Fitting a nanobody to a pyridoxamine 5'-phosphate oxidase family protein

How do you cover a greasy patch of protein without stranding the polar groups around it? That is the problem posed by our target, a pyridoxamine 5'-phosphate oxidase family protein from Actinomycetes. Across the site's helices, strands and loops, leucines, valines and a tryptophan sit among charged and hydroxyl-bearing side chains that are costly to strip of water.

The target sequence is: MGTTDPGTDVKPVLIDLDEDTCWQLLETVSVGRLAWVDAQGPVVVPVNLAVSAGSVVVRTAAYSTIAREVDDSRVAVEVDLFDDQARTGWSVLVRGVARVLLEPAPADAPTAWPTGTKSATVRIRPTKVTGRRLARPV

The starting nanobody is: EVQLVESGGGLVQPGRSLTLSCAASGFDVLYSLVGWYRQAPGKQRELVAAILIDITTYADSVKGRFTISRDNAKNSIYLQMNSLRPEDTALYYCARIQKVFGDPEFVWGQGTQVTVSS

Predicted complex (target, then binder):
Amino acid sequence: MGTTDPGTDVKPVLIDLDEDTCWQLLETVSVGRLAWVDAQGPVVVPVNLAVSAGSVVVRTAAYSTIAREVDDSRVAVEVDLFDDQARTGWSVLVRGVARVLLEPAPADAPTAWPTGTKSATVRIRPTKVTGRRLARPV
Amino acid sequence: EVQLVESGGGLVQPGRSLTLSCAASGFDVLYSLVGWYRQAPGKQRELVAAILIDITTYADSVKGRFTISRDNAKNSIYLQMNSLRPEDTALYYCARIQKVFGDPEFVWGQGTQVTVSS
């Protein structure tokens, strides 16, 4: 009678995801990680994101570290969702090139929108999209 | 186009069980956030259960009694409702949920009525 550790009796199966599936999964979340490289090495920060027209779009404050550092740079976006107890989940990695666009306040912004507050849109044009999921054997 | 069609509602006695079905078309339920909401008379529509791949979420009021499941071949989701109570009486909706900068966007079915009464 062997000793059984929790979560080690059945190994999950790692399944590669095709690109269309990766884009569908990206639409189910609103938070991810944006990664790039600066002089001190890799940088990763959490970001609010959306999918638009085959790109990942991040909104951030103008003059943020993101807005100042990532323009015209190679970046990555990582999104995941995991359930540790069920030992299942998925992840998507989007590699691409970021372009930062400074935007005025939206024309239909609420009256309480702060005057002079600027936002930046970071659009990541994808160059490679990969993903995997962990599935439990039946 | 995206469509969701619920079925399986009805009148049942307290303590009994019922299974709701939702057939989806125009998208793949396996890789979409899909679930069940309900709306009792005079109340707001509330989440009952949701599923994405193998990850499920339940409202506290139904945990241990209701189970969401998916049949990938039929592109359908189900809600098994056990130990039904009069408080479960509501119009039950199937939904696809998408996130846009944290704001949910829904595609709704037309709903199926569940009535729990002695």

Every structure and outcome here is a computed prediction, and none is a laboratory measurement. Residues are numbered sequentially along each chain, without an antibody numbering scheme. All mutations are in the nanobody's binding loops, CDR1 to CDR3, and each mutant is built on and compared with the baseline, the best design so far.

Should K99->Q be adopted, the target is predicted to be held far more weakly. In CDR3, K99 packs against target T28 and V29 while its backbone hydrogen bonds to that of target E27. With glutamine, no reliable binding arrangement emerges. Glutamine could make the same backbone bond, so lysine's reach or charge probably matters.

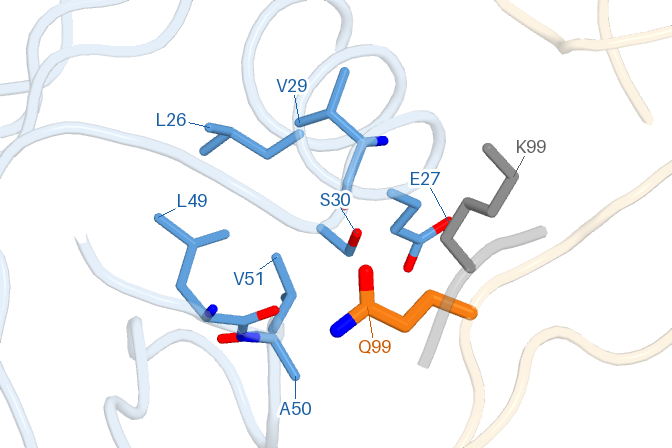
K99->Q is overlaid on the baseline pose, with the old side chain gray, the new one orange and target residues, including E27, V29 and S30, blue. Each close-up shows one of several predicted models, with close polar atoms joined by dashes; a bond that most other predictions lack is treated as absent in the text.

The predicted effect of S32->H with I55->N is a large reduction in binding. S32 in CDR1 only grazes target Q24 and T28, while I55 in CDR2 rests on target L81 and D83. The mutant cannot be placed with confidence. Histidine may crowd the helix, or asparagine may pack poorly against leucine, but the two effects cannot be separated.

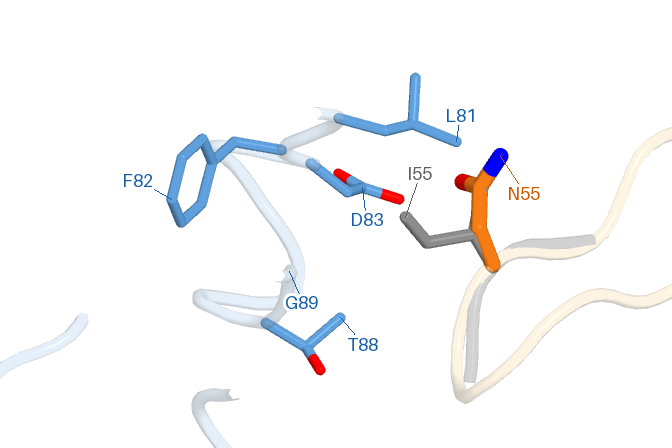
I55->N is overlaid on the baseline pose near target L81, D83 and T88.

For I55->R, computed binding is far lower. Arginine might look like a partner for target D83, yet trading away isoleucine's contacts with that residue and L81 leaves no convincing complex. A long, charged side chain apparently fits this spot badly.

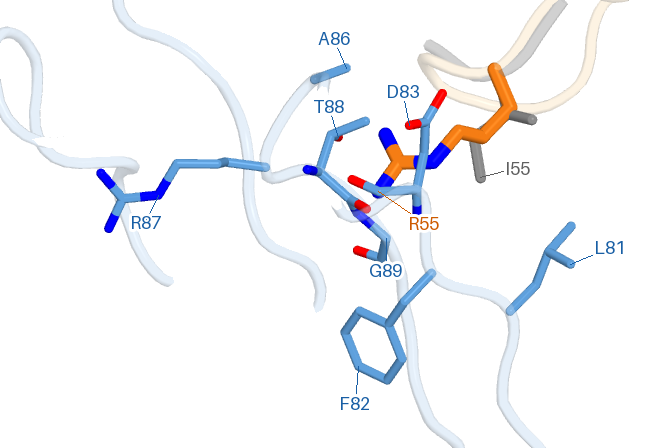
I55->R is overlaid on the baseline pose near target L81, D83 and R87.

L33->G renders the modelled nanobody far less sticky toward the target. L33 in CDR1 leans on target T28, and glycine has no side chain to take its place. The binding position becomes uncertain, perhaps through lost packing, a looser loop or both.

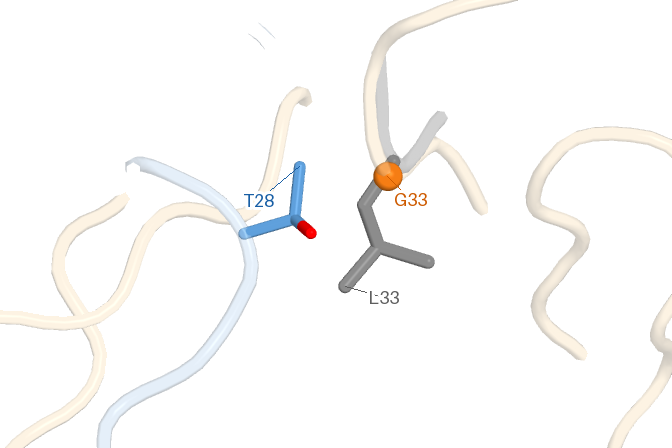
L33->G is shown beside target T28.

Should F101->V be adopted, the expected grip is far weaker. F101 in CDR3 spreads across target N48, L49, A50, V57 and R59, mostly strand residues. Valine is also hydrophobic, but probably too short to cover the same surface, and the mutant finds no dependable seat.

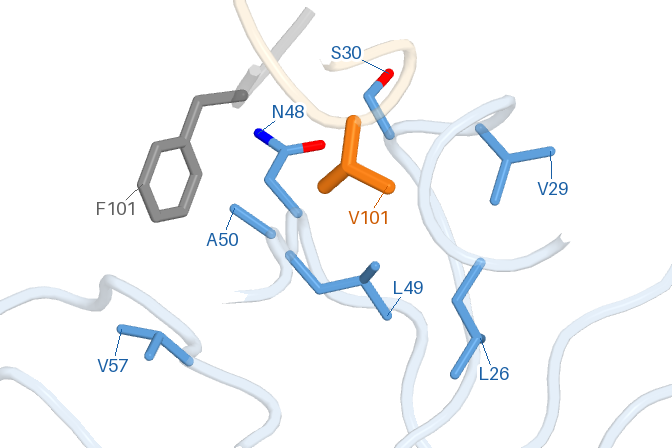
F101->V is overlaid on the baseline pose near target N48, L49, A50 and V57.

Judged against the baseline, Y31->F with I55->R brings a large drop in predicted binding. Y31 in CDR1 lies against target L17, T21 and L25, and phenylalanine keeps its ring while dropping the hydroxyl. No trustworthy complex results, but that is also true of the arginine alone, so this says little about the hydroxyl.

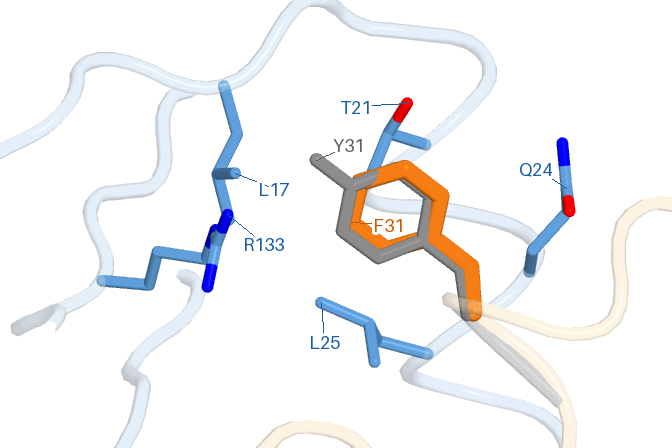
Y31->F is overlaid on the baseline pose near target L17, T21, L25 and R133.

For Y31->M with I53->D, predicted binding is far lower. Methionine removes the ring that meets target L17, T21 and L25. Aspartate puts a charge where I53 in CDR2 nestles against target L25, W90 and R133. Either change could spoil this largely nonpolar patch, and the mutant's placement is too uncertain to tell which does.

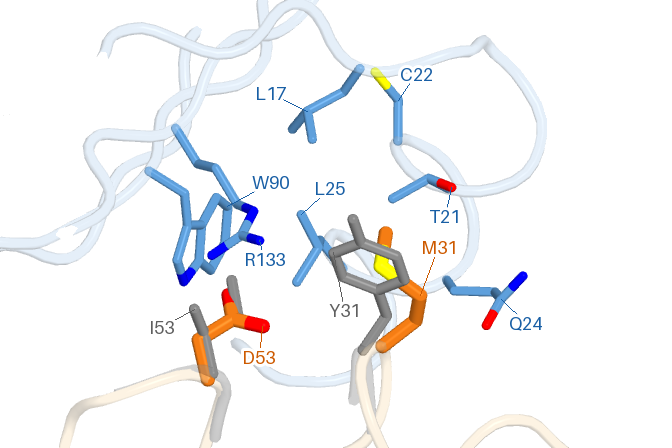
Y31->M and I53->D are overlaid on the baseline pose near target L17, L25, W90 and R133.

S32->G makes the nanobody stickier toward the target in the prediction. Serine only brushes target Q24 and T28, and glycine makes no consistent contact, so direct interactions do not explain the gain. Glycine may let the loop bend more comfortably against the helix. This mutant becomes the baseline.

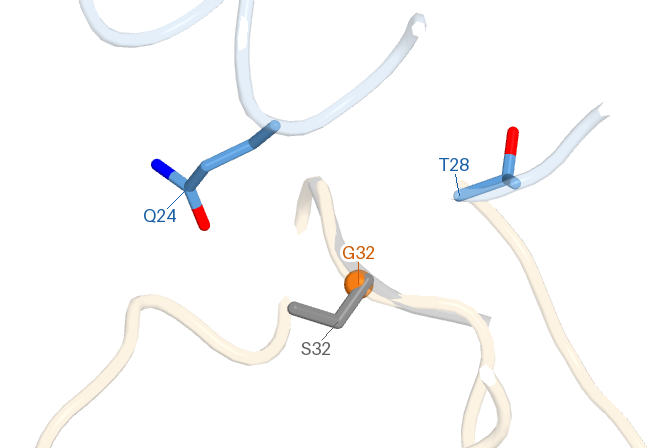
S32->G is shown beside target Q24 and T28.

Should F101->Y be added, the target is predicted to be held more weakly. Tyrosine keeps the contact with target A50 and reaches P110, but gives up N48, L49, V57 and R59. Nanobody Q98 also stops packing against target E27. The added hydroxyl may be hard to accommodate where phenylalanine sits, displacing the ring, and the baseline keeps F101.

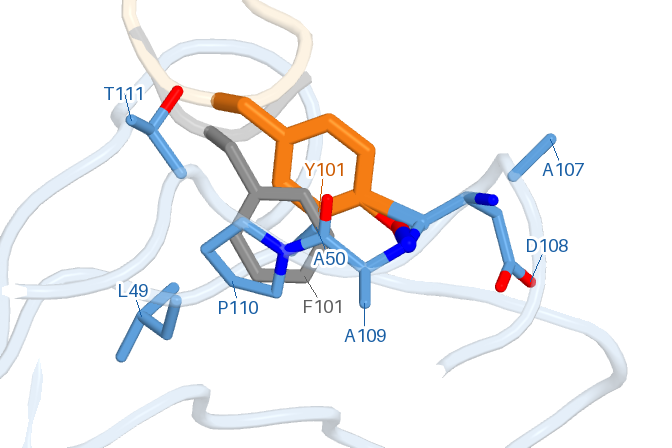
F101->Y is shown with target L49, A50 and P110.

The computed effect of I55->T with Q98->I is an improvement in binding. Threonine, compact and branched like the isoleucine it replaces, leaves target D83 and only skims L81. In CDR3, I98 packs against target E27 without glutamine's hydrogen bond, presumably using the nonpolar stem of the glutamate. Elsewhere, nanobody K99 gains a hydrogen bond to target S30, and nanobody Y31 loses its packing against target Q24. Neither mutation can be credited alone, and both join S32->G in the baseline.

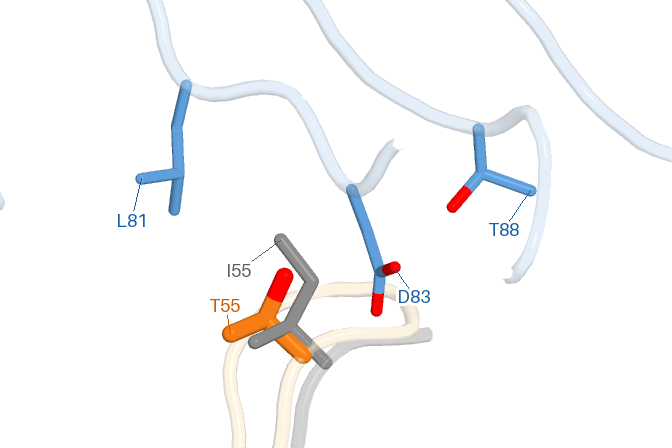
I55->T is shown with target L81, D83 and T88.

For K99->R with F101->D, expected binding is far lower. Arginine keeps the backbone bond to target E27, but loses the packing on T28 and V29 and touches S30 without hydrogen bonding. Aspartate bonds to target S52, abandoning phenylalanine's backbone bond to L49 and its packing on L49, A50, V57, V58 and R59. Nanobody I53 picks up target L25, evidently little compensation. Given the other replacements of F101, the missing ring is a likely contributor.

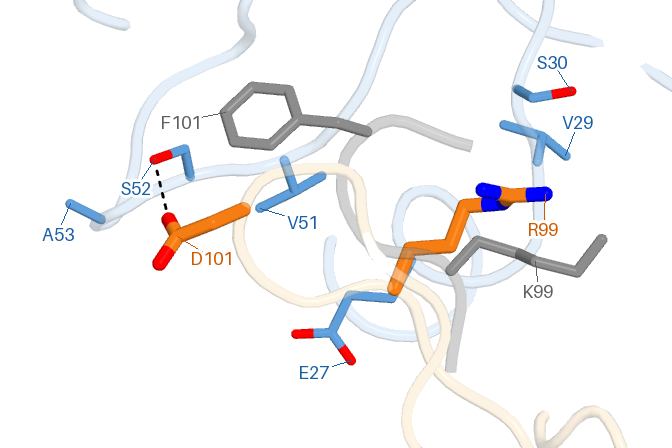
F101->D and K99->R are shown near target E27, S30 and S52, with the baseline overlaid on the mutant's pose.

Together, F27->V and Y31->R leave the modelled nanobody far less sticky. F27 in CDR1 hardly meets target Q24, whereas Y31 in this baseline covers target L17, T21 and L25, hydrogen bonds to R133 and makes a backbone hydrogen bond with Q24. The mutant has no well-defined binding position. The new arginine may be repelled by target R133, and valine may undermine the loop's shape.

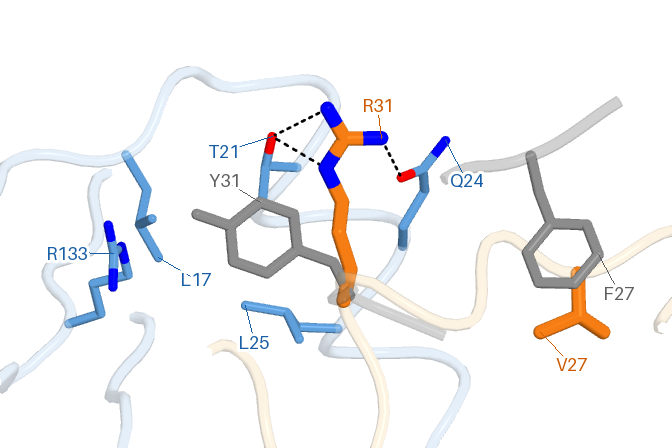
Y31->R and F27->V are shown with target L17, T21, Q24, L25 and R133.

Should L52->N and K99->R be adopted, the predicted hold is far weaker. L52 in CDR2 presses on target T28 and W90, while asparagine only grazes T28 and L81. Arginine keeps lysine's contacts with target E27, T28 and V29 but loses the S30 hydrogen bond. The backbone bonds from nanobody Y31 and F101 also disappear, although nanobody D54 gains a hydrogen bond to target T88. Losing leucine's nonpolar contact may loosen the whole interface, though arginine could share the blame.

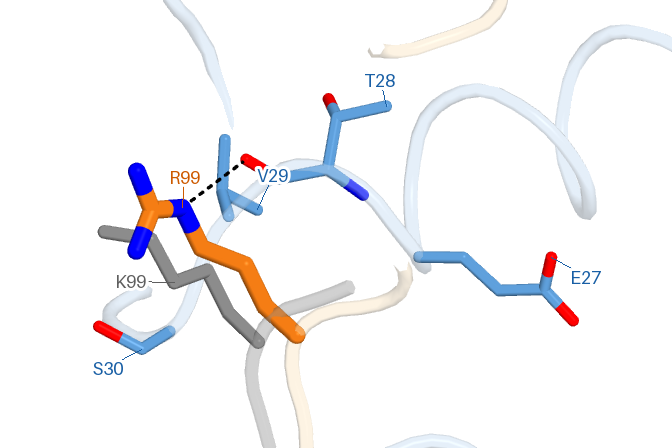
K99->R is shown with target E27, T28, V29 and S30.

The effect of I98->R with D103->Q on computed binding is roughly neutral. R98 still packs against target E27 and adds a salt bridge to it. In CDR3, Q103 brushes target P110, where aspartate has no lasting contact. Nanobody I53 and K99 gain packing on target L25 and E27, respectively. The cost of pulling charges out of water may offset these additions, and the baseline stays as it is.

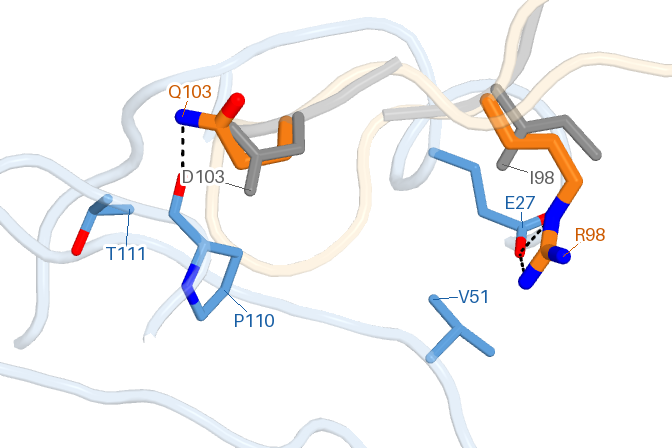
I98->R and D103->Q are shown with target E27, V51 and P110.

For G32->S with I53->L, predicted binding is lower. Leucine meets target W90 and R133 just as isoleucine does, and serine adds only a faint touch on target T28. However, nanobody Y31 loses its backbone bond with target Q24, and nanobody K99 its bond to target S30. Since glycine outranks serine when compared alone, the reversal is a plausible cause, though leucine may contribute.

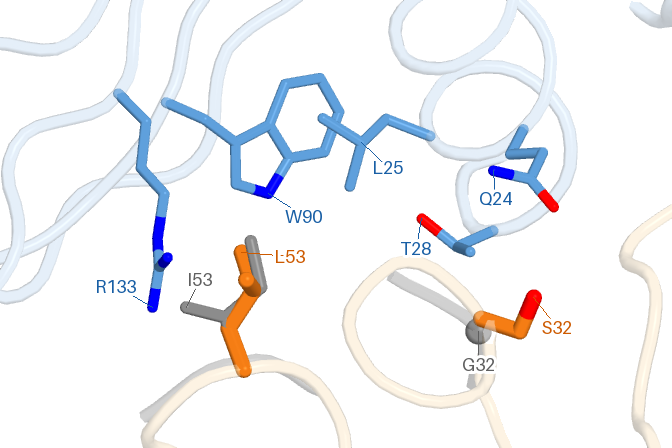
I53->L and G32->S are shown with target Q24, T28, W90 and R133.

I53->D is expected to render the nanobody far less sticky. Isoleucine packs against target W90 and R133, and with aspartate no credible complex appears. Any attraction to the arginine seems unable to repay the cost of putting a carboxylate against tryptophan.

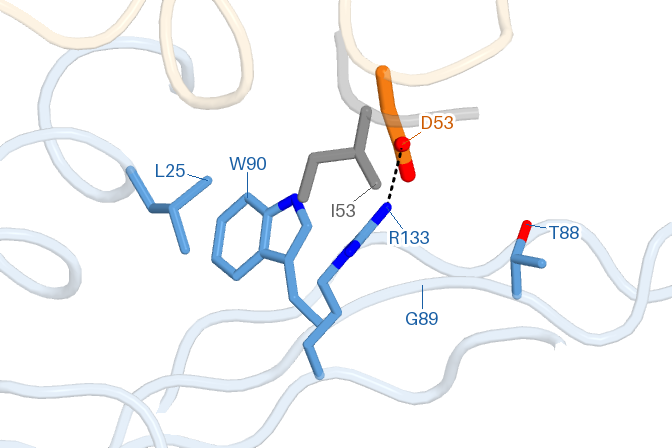
I53->D is shown with target L25, W90 and R133.

The best design of the series carries S32->G, I55->T and Q98->I. Its predicted binding ranks far above that of the start, and confidence in its modelled interface is moderate.

Its sequence is: EVQLVESGGGLVQPGRSLTLSCAASGFDVLYGLVGWYRQAPGKQRELVAAILIDTTTYADSVKGRFTISRDNAKNSIYLQMNSLRPEDTALYYCARIIKVFGDPEFVWGQGTQVTVSS

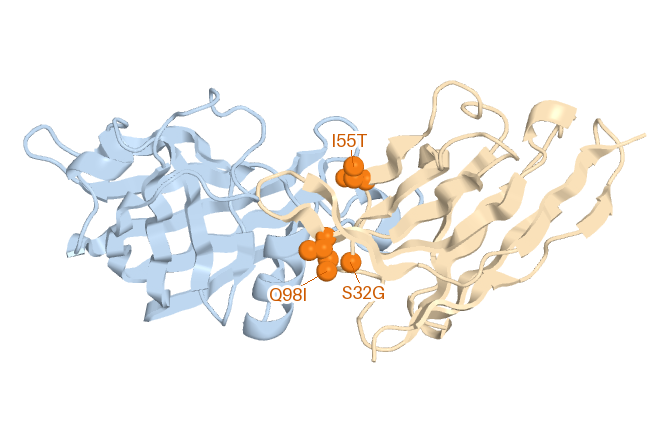
The whole final complex has the target in pale blue and the nanobody in pale orange, with side chains that differ from the start as orange spheres.

For this target, the predictions favor nonpolar packing edged with hydrogen bonds. In CDR1, that means tyrosine at 31 against target L17, T21, L25 and R133, glycine at 32, and leucine at 33 on target T28. In CDR2, it means aliphatic side chains at 52 and 53 against target W90, and a compact, branched residue at 55. In CDR3, lysine at 99 follows target E27 through S30, and phenylalanine at 101 covers the surface around target L49 and V57. Nanobody R96 forms a salt bridge with target E27, beside which position 98 appears to accept isoleucine or arginine. The preferences at 31, 52 and 98 are less certain because they rest on paired mutations.

The predictions argue against removing the side chain at nanobody position 33, putting aspartate at 53, arginine at 55 or glutamine at 99, and making 101 smaller or more polar. In these models, an opposite charge nearby is not reason enough to give up a side chain that already packs well.